# Fitting a nanobody to the helices and strand of TolA

Burying a protein surface takes away its water, which suits oily side chains but leaves polar groups needing new partners. This site on TolA, a bacterial cell envelope protein, presents both kinds of chemistry, spread across helices and a neighboring strand. A nanobody has to accommodate them together.

TolA sequence: MEAERAAEQAGQRRPESVSSSASGADINNYVNTIRATIQRRLDASKYAGQRCSLTLHLSRDGTVQAVDHLTGDDNLCNDALAAIYEIDKFPSPPSDGVYAVFKDATLSLRL

Starting nanobody: DVQLVESGGGLVQPGGSLRLSCAASGFTFSDYNMGWFRQAPGKEREFIGSITADGGFTFYAVSEKGRFTISRDNSKNTLYLQMNSLRPEDTAVYYCAASRYGGGFYYEYWGQGTLVTVSS

Predicted complex (target, then binder):
């Protein structure tokens, strides 16, 4: 019933979150939270055209456990690493399902 | 008429690669964050990753471990998923989805999906 109503919006099925899986809304919201938290600490104008990819490891409460696998432009990567450790703790993932998606998440910046 | 149309799916052997495309029309593509999802038969939908409207941030779910790359070309209104080192467990219908930057926290537009089959 709920799945049928959601599918009507685009004429297509929207899979439903059932067993503590994260919904698309919760995932999207948490991605925006991580991005905004990092972005507030970076001056994008300093890195025109630069890229950095890294893996962020979080505890369930959002605490930064580690950052590794950094690849890209040294200036951006070093500053992104510093920004993440200054944050130290992101807002907590809203559910176990969202945490499972992002506990060892890879993110790529292209500024 | 909003439309997202995935293409590029097909049958591939384990270890192979595929590049999926998602062609968007009916909305201002550059105002939307985009995501890739997949759903195998009998399983829940799985988030693969997402990319911001300007392409500046890309996120990947832990399950992909560097095998997949998301990109977008706003001049062509197209989202891409490059999949490498494919495995039988990657067999699924792959969907692209769009969420308005700053306008909401869920994906409001979805494609009909493209089937990827990795035979073992």
């Amino acid at each position: 019933m709920e799945a049928e109503r959601a599918a009507e919006q685009a004429g297509q099925r929207r899979p439903e979150s059932v067993s503590s899986s994260a919904s698309g809304a919760d995932i999207n919201n948490y991605v925006n939270t991580i991005r905004a938290t990092i972005q507030r600490r970076l001056d994008a104008s300093k890195y025109a055209g630069q890229r950095c990819s890294l893996t962020l490891h979080l505890s369930r409460d959002g605490t930064v456990q580690a950052v590794d696998h950094l690849t890209g432009d040294d200036n951006l990567c070093n500053d992104a690493l510093a920004a993440i450790y200054e944050i130290d703790k992101f807002p907590s993932p809203p559910s176990d399902g969202v945490y499972a998606v992002f506990k060892d998440a890879t993110l790529s910046l292209r500024l | 008429d909003v439309q997202l149309v995935e293409s590029g799916g097909g049958l591939v052997q384990p270890g192979g690669s595929l590049r999926l495309s998602c062609a968007a029309s009916g909305f201002t593509f550059s105002d939307y964050n985009m995501g890739w999802f997949r759903q195998a038969p009998g399983k829940e939908r799985e988030f693969i990753g997402s990319i911001t409207a300007d392409g500046g941030f890309t996120f990947y779910a832990v399950s992909e471990k560097g095998r997949f790359t998301i990109s977008r070309d706003n001049s062509k209104n197209t989202l891409y998923l490059q999949m490498n080192s494919l495995r039988p467990e990657d067999t699924a219908v792959y969907y692209c989805a769009a969420s308005r930057y700053g306008g909401g926290f869920y994906y409001e537009y979805w494609g009909q999906g493209t089937l990827v089959t990795v035979s073992s």

All structures and binding effects here are inferred by computation, not observed. Numbering runs sequentially along each chain, without an antibody scheme.

Initially, the nanobody's CDR2 loop pairs with TolA's strand, while its CDR3 loop meets the helix around TolA's N28. Each mutant carries substitutions in the working design, the best nanobody so far.

## T to D at position 52, T to I at position 58

Problem: Should we expect these substitutions to change binding?

Solution: Yes, predicted binding improves. In CDR2, D52 settles against TolA's R35, which threonine only grazed. I58 keeps the backbone hydrogen bond to TolA's S108 and adds packing there. Complementary charge or extra nonpolar surface could be responsible, though contacts elsewhere change too. This mutant becomes the working design.

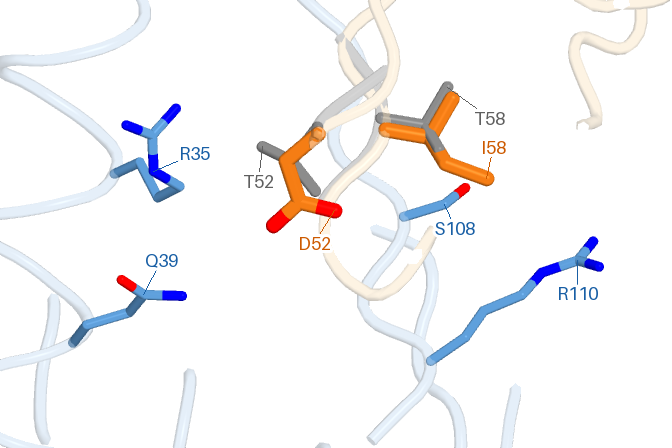
T to D at position 52 and T to I at position 58, with old side chains gray, new ones orange, and TolA residues, including R35 and S108, blue. Here and below, any dashes link polar atoms that lie close in one sampled model; the description keeps to bonds found in a majority of the models.

## F to W at position 57, I to N at position 58

Problem: True or false: this pair costs some binding.

Solution: False; predicted binding holds about level, although the pose shifts. W57 retains phenylalanine's contacts with TolA's R35, I38 and L109, trading L107 for Q39, and N58 still bonds to TolA's S108. Neither substitution is kept.

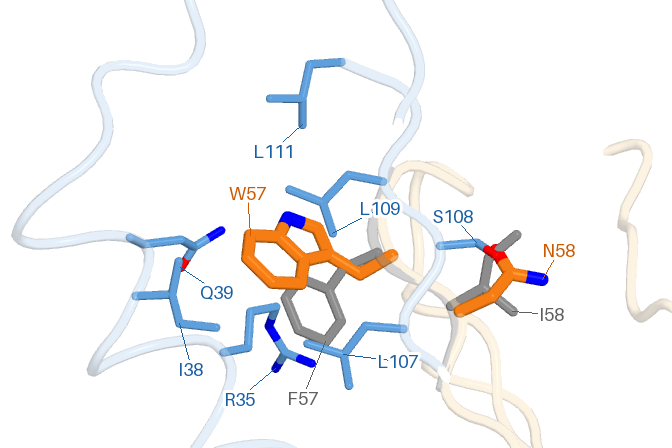
F to W at position 57 and I to N at position 58, beside TolA's R35, S108 and L109.

## F to W at position 59, F to L at position 105

Problem: Is binding tighter, looser or the same?

Solution: Looser, by prediction. In CDR2, W59 keeps TolA's hydrophobic V31, I34, F102 and L107 and adds A105. In CDR3, L105 largely loses phenylalanine's contact with TolA's N29. Either the bulkier ring or that loss could hurt.

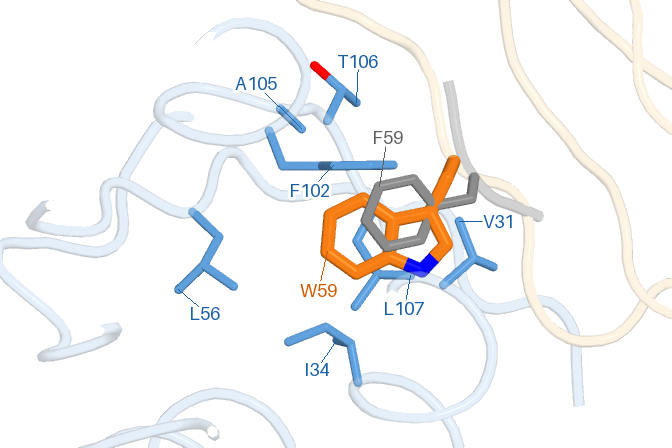
F to W at position 59, among TolA's V31, I34, F102 and L107.

## F to D at position 105

Problem: What is this substitution's net effect on binding?

Solution: A predicted gain. Phenylalanine simply rested against TolA's N29. D105 hydrogen-bonds to it and adds a backbone hydrogen bond to TolA's N28. A small polar residue seems to suit these amides better than an oily ring, and D105 joins the working design.

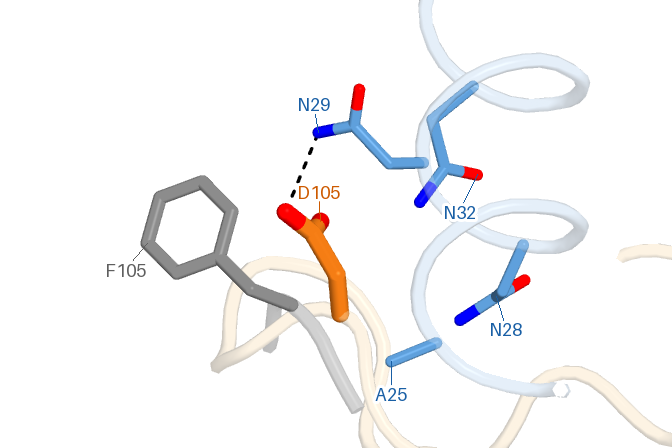
F to D at position 105, beside TolA's N28 and N29.

## S to D at position 99, Y to F at position 106

Problem: Does this CDR3 pair improve binding?

Solution: No, predicted binding is far worse. D99 keeps serine's hydrogen bond to TolA's N28 and adds packing, while F106 still touches TolA's A25. These contacts don't explain the drop, though partly burying a charge might.

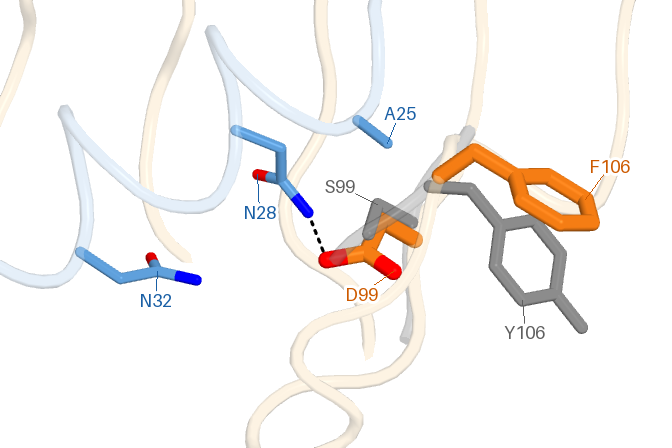
S to D at position 99 and Y to F at position 106, near TolA's A25 and N28.

## I to T at position 58, D to F at position 105

Problem: Should restoring these starting residues leave binding intact or change it?

Solution: Modelled binding changes for the worse. T58 keeps its backbone bond to TolA's S108 but stops packing against S108 and R110. F105 forfeits the hydrogen bonds to TolA's N28 and N29, probably undoing the earlier gain.

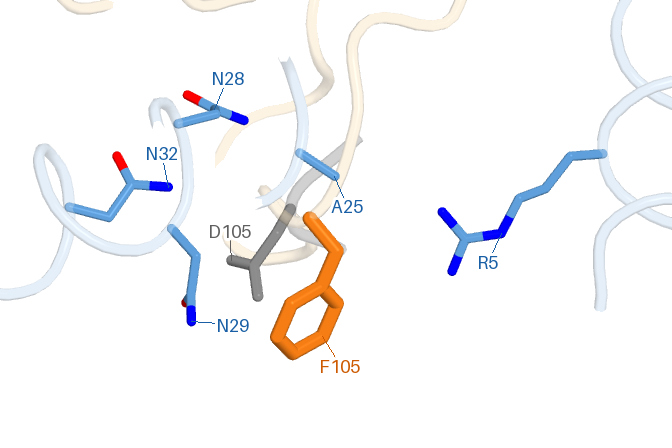
D to F at position 105, beside TolA's N28 and N29.

## E to Y at position 108

Problem: True or false: this substitution weakens binding.

Solution: True, and the predicted loss is large. The nanobody's E108, in CDR3, has no steady target contact, and tyrosine only brushes TolA's A7 and R13. The contacts leave this result unexplained.

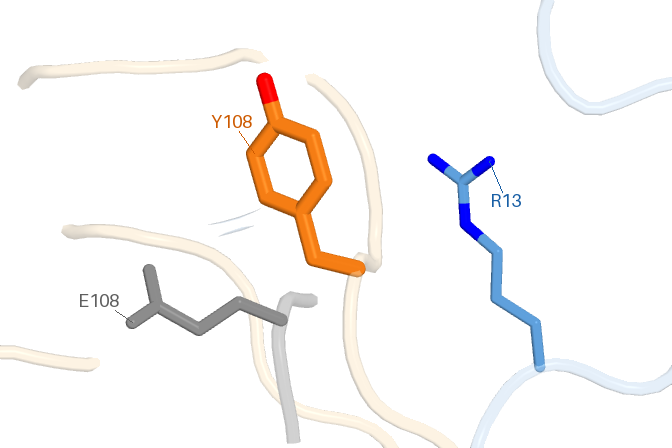
E to Y at position 108, with TolA's R13.

## F to I at position 57, D to K at position 105

Problem: What is the verdict: tighter, looser or unchanged?

Solution: Far looser in the model. I57 loses the ring's contacts with TolA's I38 and L107, picking up Q39. The long, positive K105 loses the hydrogen bonds to TolA's N28 and N29. Both changes may contribute.

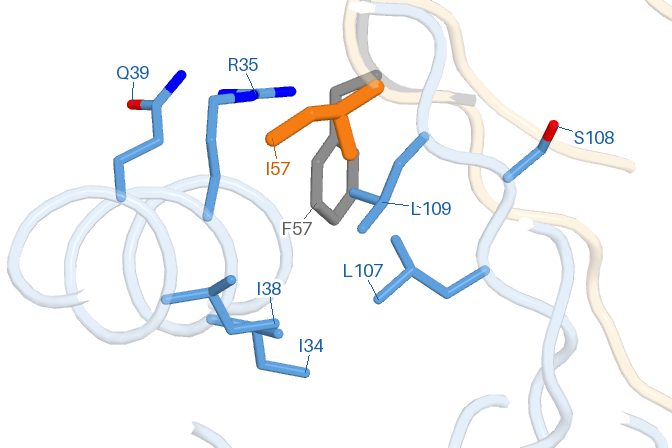
F to I at position 57, near TolA's R35, I38 and L109.

## Y to E at position 109

Problem: What happens to binding overall?

Solution: Essentially nothing is predicted to change. Neither side chain at this CDR3 position holds a steady contact with TolA, which may explain the tolerance. The working design keeps its tyrosine.

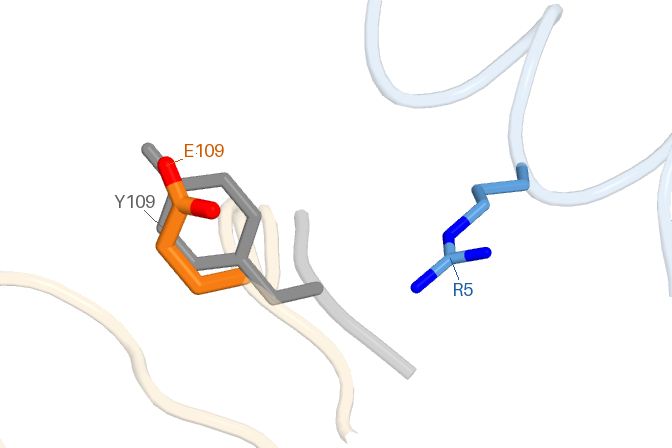
Y to E at position 109, with TolA's R5.

## F to Y at position 59, D to H at position 105

Problem: Does this mutant bind better?

Solution: No, computed binding is far worse. The pose shifts, and Y59 brings a hydroxyl to a hydrophobic patch while losing TolA's I34. H105 merely skims TolA's N28 and N29, without aspartate's hydrogen bonds. Either mismatch could matter.

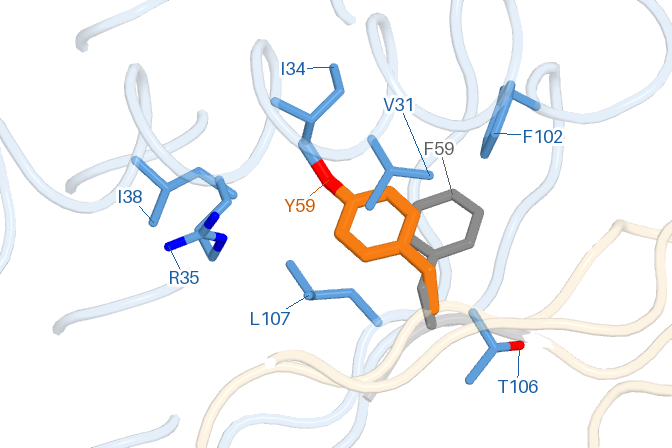
F to Y at position 59, among TolA's V31, I34 and F102.

## F to I at position 59, Y to Q at position 106

Problem: Should we expect binding to hold steady or change?

Solution: It is predicted to change for the better. I59 trades TolA's I34 for A105 while keeping V31, F102 and L107. Q106 only grazes TolA's A25, where tyrosine packed. A compact, branched side chain may fit the hydrophobic patch better, but the credit cannot be assigned to either substitution. Both enter the working design.

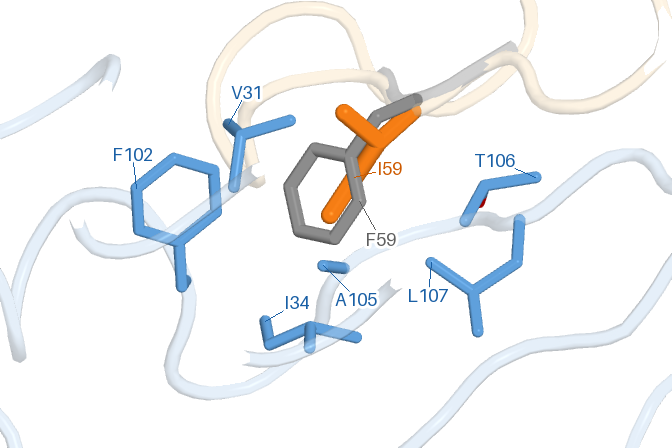
F to I at position 59, among TolA's V31, F102, A105 and L107.

## I to V at position 58, S to D at position 99

Problem: True or false: this mutant gives up some binding.

Solution: True, according to the prediction. V58 preserves isoleucine's contacts with TolA's S108. D99 again presses against TolA's N28, and the nanobody's D105 loses its hydrogen bond to TolA's N29. Aspartate at 99 may disturb this polar network, though it is not tested alone.

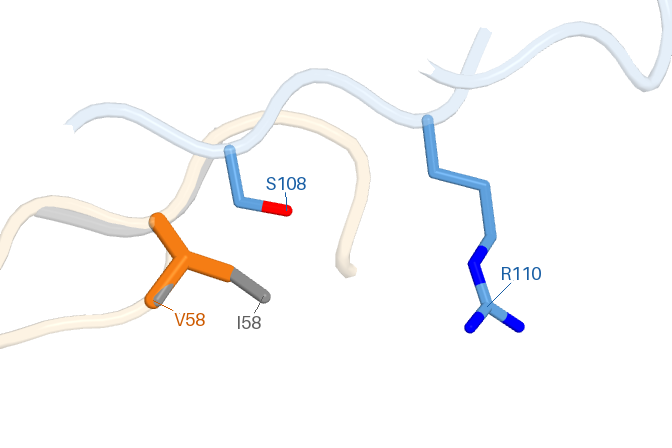
I to V at position 58, beside TolA's S108 and R110.

## G to A at position 56, F to D at position 57

Problem: Does binding tighten, loosen or stay put?

Solution: It is predicted to loosen greatly. Previously, G56 made a backbone hydrogen bond with TolA's R110, and F57 lay against TolA's R35 and L109. The mutant cannot be placed reliably, so its contacts are unknown. Replacing a ring with a short acid plausibly removes useful packing.

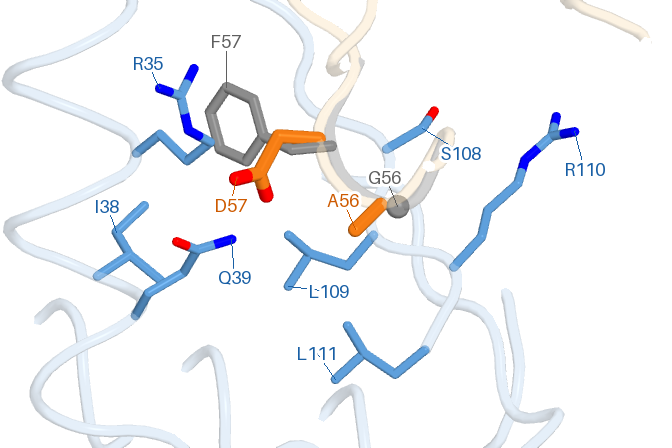
G to A at position 56 and F to D at position 57, overlaid on the earlier pose near TolA's R35, L109 and R110.

## I to N at position 58, Y to R at position 107

Problem: What is the net effect of this pair?

Solution: About none, by prediction. N58 keeps only the backbone bond to TolA's S108, and CDR3's R107 loses tyrosine's hold on TolA's G24 and N28. The pose shifts, and new contacts, including a hydrogen bond from the nanobody's N33 to TolA's N32, may compensate. The working design stands.

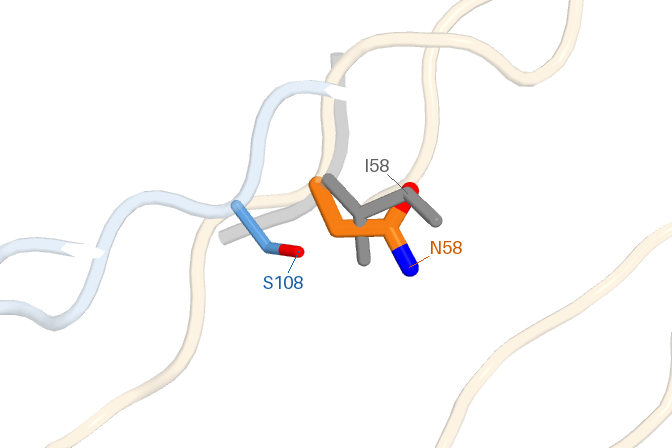
I to N at position 58, beside TolA's S108, with the old nanobody overlaid on the new pose.

## G to S at position 56, I to T at position 58

Problem: Do these substitutions improve binding?

Solution: No, they are roughly neutral in the model. Packing against TolA's S108 disappears, but the backbone bonds to TolA's R110 and S108 survive. Strand pairing seems to matter more than these side chains. Neither substitution is adopted.

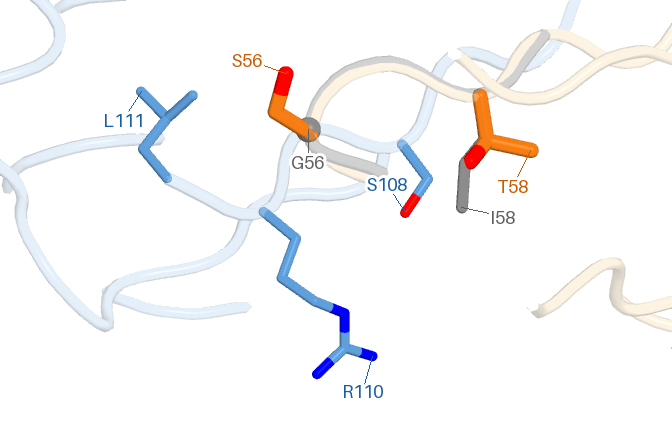
G to S at position 56 and I to T at position 58, along TolA's S108 and R110.

## S to H at position 99

Problem: Should histidine here leave binding intact or change it?

Solution: Predicted binding worsens. H99 still hydrogen-bonds to TolA's N28 and adds packing, and the nanobody's D52 gains a salt bridge to TolA's R35. Those gains don't explain a loss, but histidine, like aspartate, may crowd a space suited to serine.

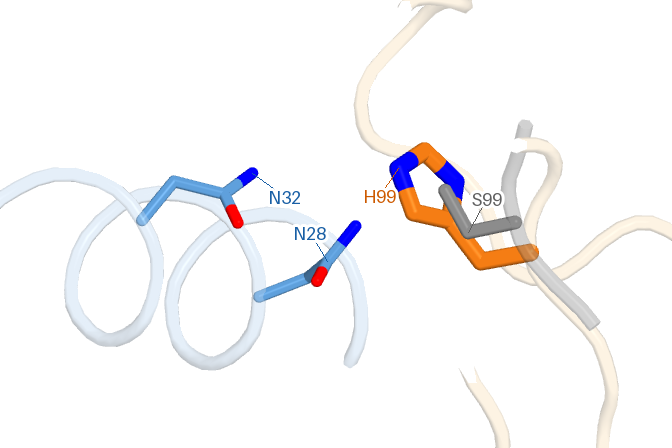
S to H at position 99, near TolA's N28 and N32.

## F to I at position 57, I to F at position 59

Problem: True or false: swapping these residues costs binding.

Solution: True; computed binding falls sharply. I57 keeps TolA's R35 and L109 and adds Q39, while F59 regains TolA's I34 but loses F102 and A105. Composition is unchanged, suggesting that the placement of ring and branch matters.

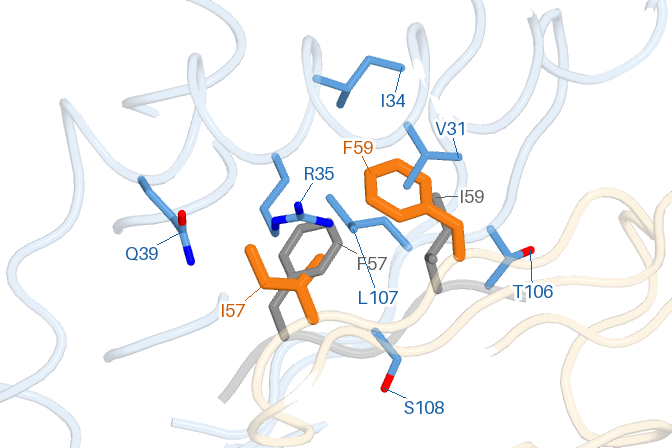
F to I at position 57 and I to F at position 59, near TolA's V31, R35 and L107.

## D to W at position 52, G to V at position 56

Problem: Is this mutant's binding tighter, looser or the same?

Solution: Looser, the model predicts. W52 reaches TolA's N32 as well as R35, and V56 keeps its backbone bond while touching TolA's L111. The pose shifts, however, and the added bulk or the lost negative charge may outweigh the new packing.

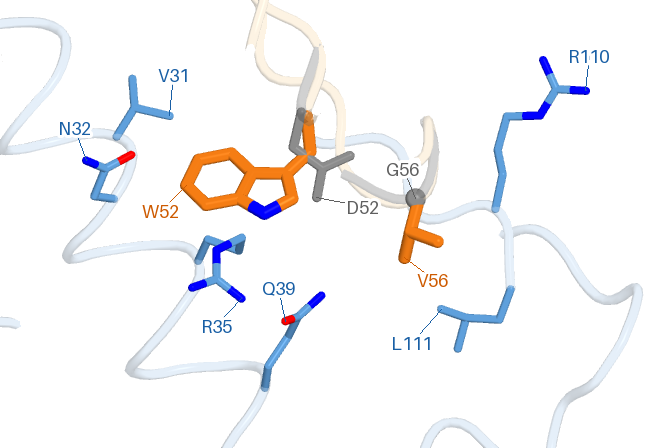
D to W at position 52 and G to V at position 56, near TolA's R35 and L111, with the old nanobody overlaid on the new pose.

## D to T at position 105

Problem: What does this substitution do to binding on balance?

Solution: Little change is predicted. T105 loses the hydrogen bond to TolA's N29 but keeps the packing there and the backbone bond to TolA's N28. That backbone bond may therefore matter more than negative charge. The working design retains D105.

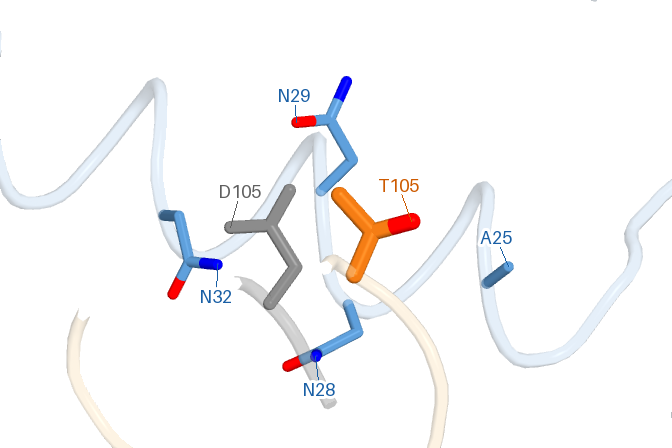
D to T at position 105, beside TolA's N28 and N29.

## What TolA wants from a binder

The best design carries T to D at position 52, T to I at position 58, F to I at position 59, F to D at position 105 and Y to Q at position 106. It is predicted to bind far better than the start, with a confidently modelled interface.

Final nanobody: DVQLVESGGGLVQPGGSLRLSCAASGFTFSDYNMGWFRQAPGKEREFIGSIDADGGFIIYAVSEKGRFTISRDNSKNTLYLQMNSLRPEDTAVYYCAASRYGGGDQYEYWGQGTLVTVSS

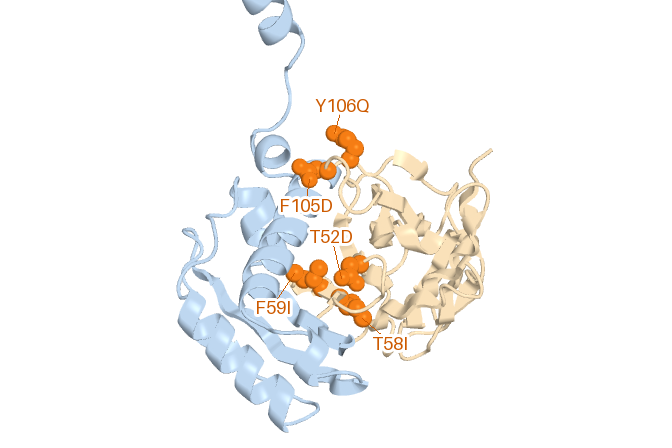
The final complex, with TolA pale blue, the nanobody pale orange, and side chains that differ from the start as orange spheres.

The predictions favor a nanobody whose positions 56, 58 and 60 pair backbone to backbone with TolA's R110, S108 and T106, with some freedom of side chain at 58. Alongside, they favor an aromatic ring at 57, a compact hydrophobe at 59 and aspartate at 52 facing TolA's R35, although these preferences come from paired substitutions. The nanobody's framework F47, never varied, covers TolA's I27, V101 and F102.

Against TolA's N28 and N29, the predictions favor small polar residues: serine at nanobody position 99, and aspartate or threonine at 105. They argue against enlarging either position, removing the ring at 57, or replacing the nanobody's E108 with tyrosine.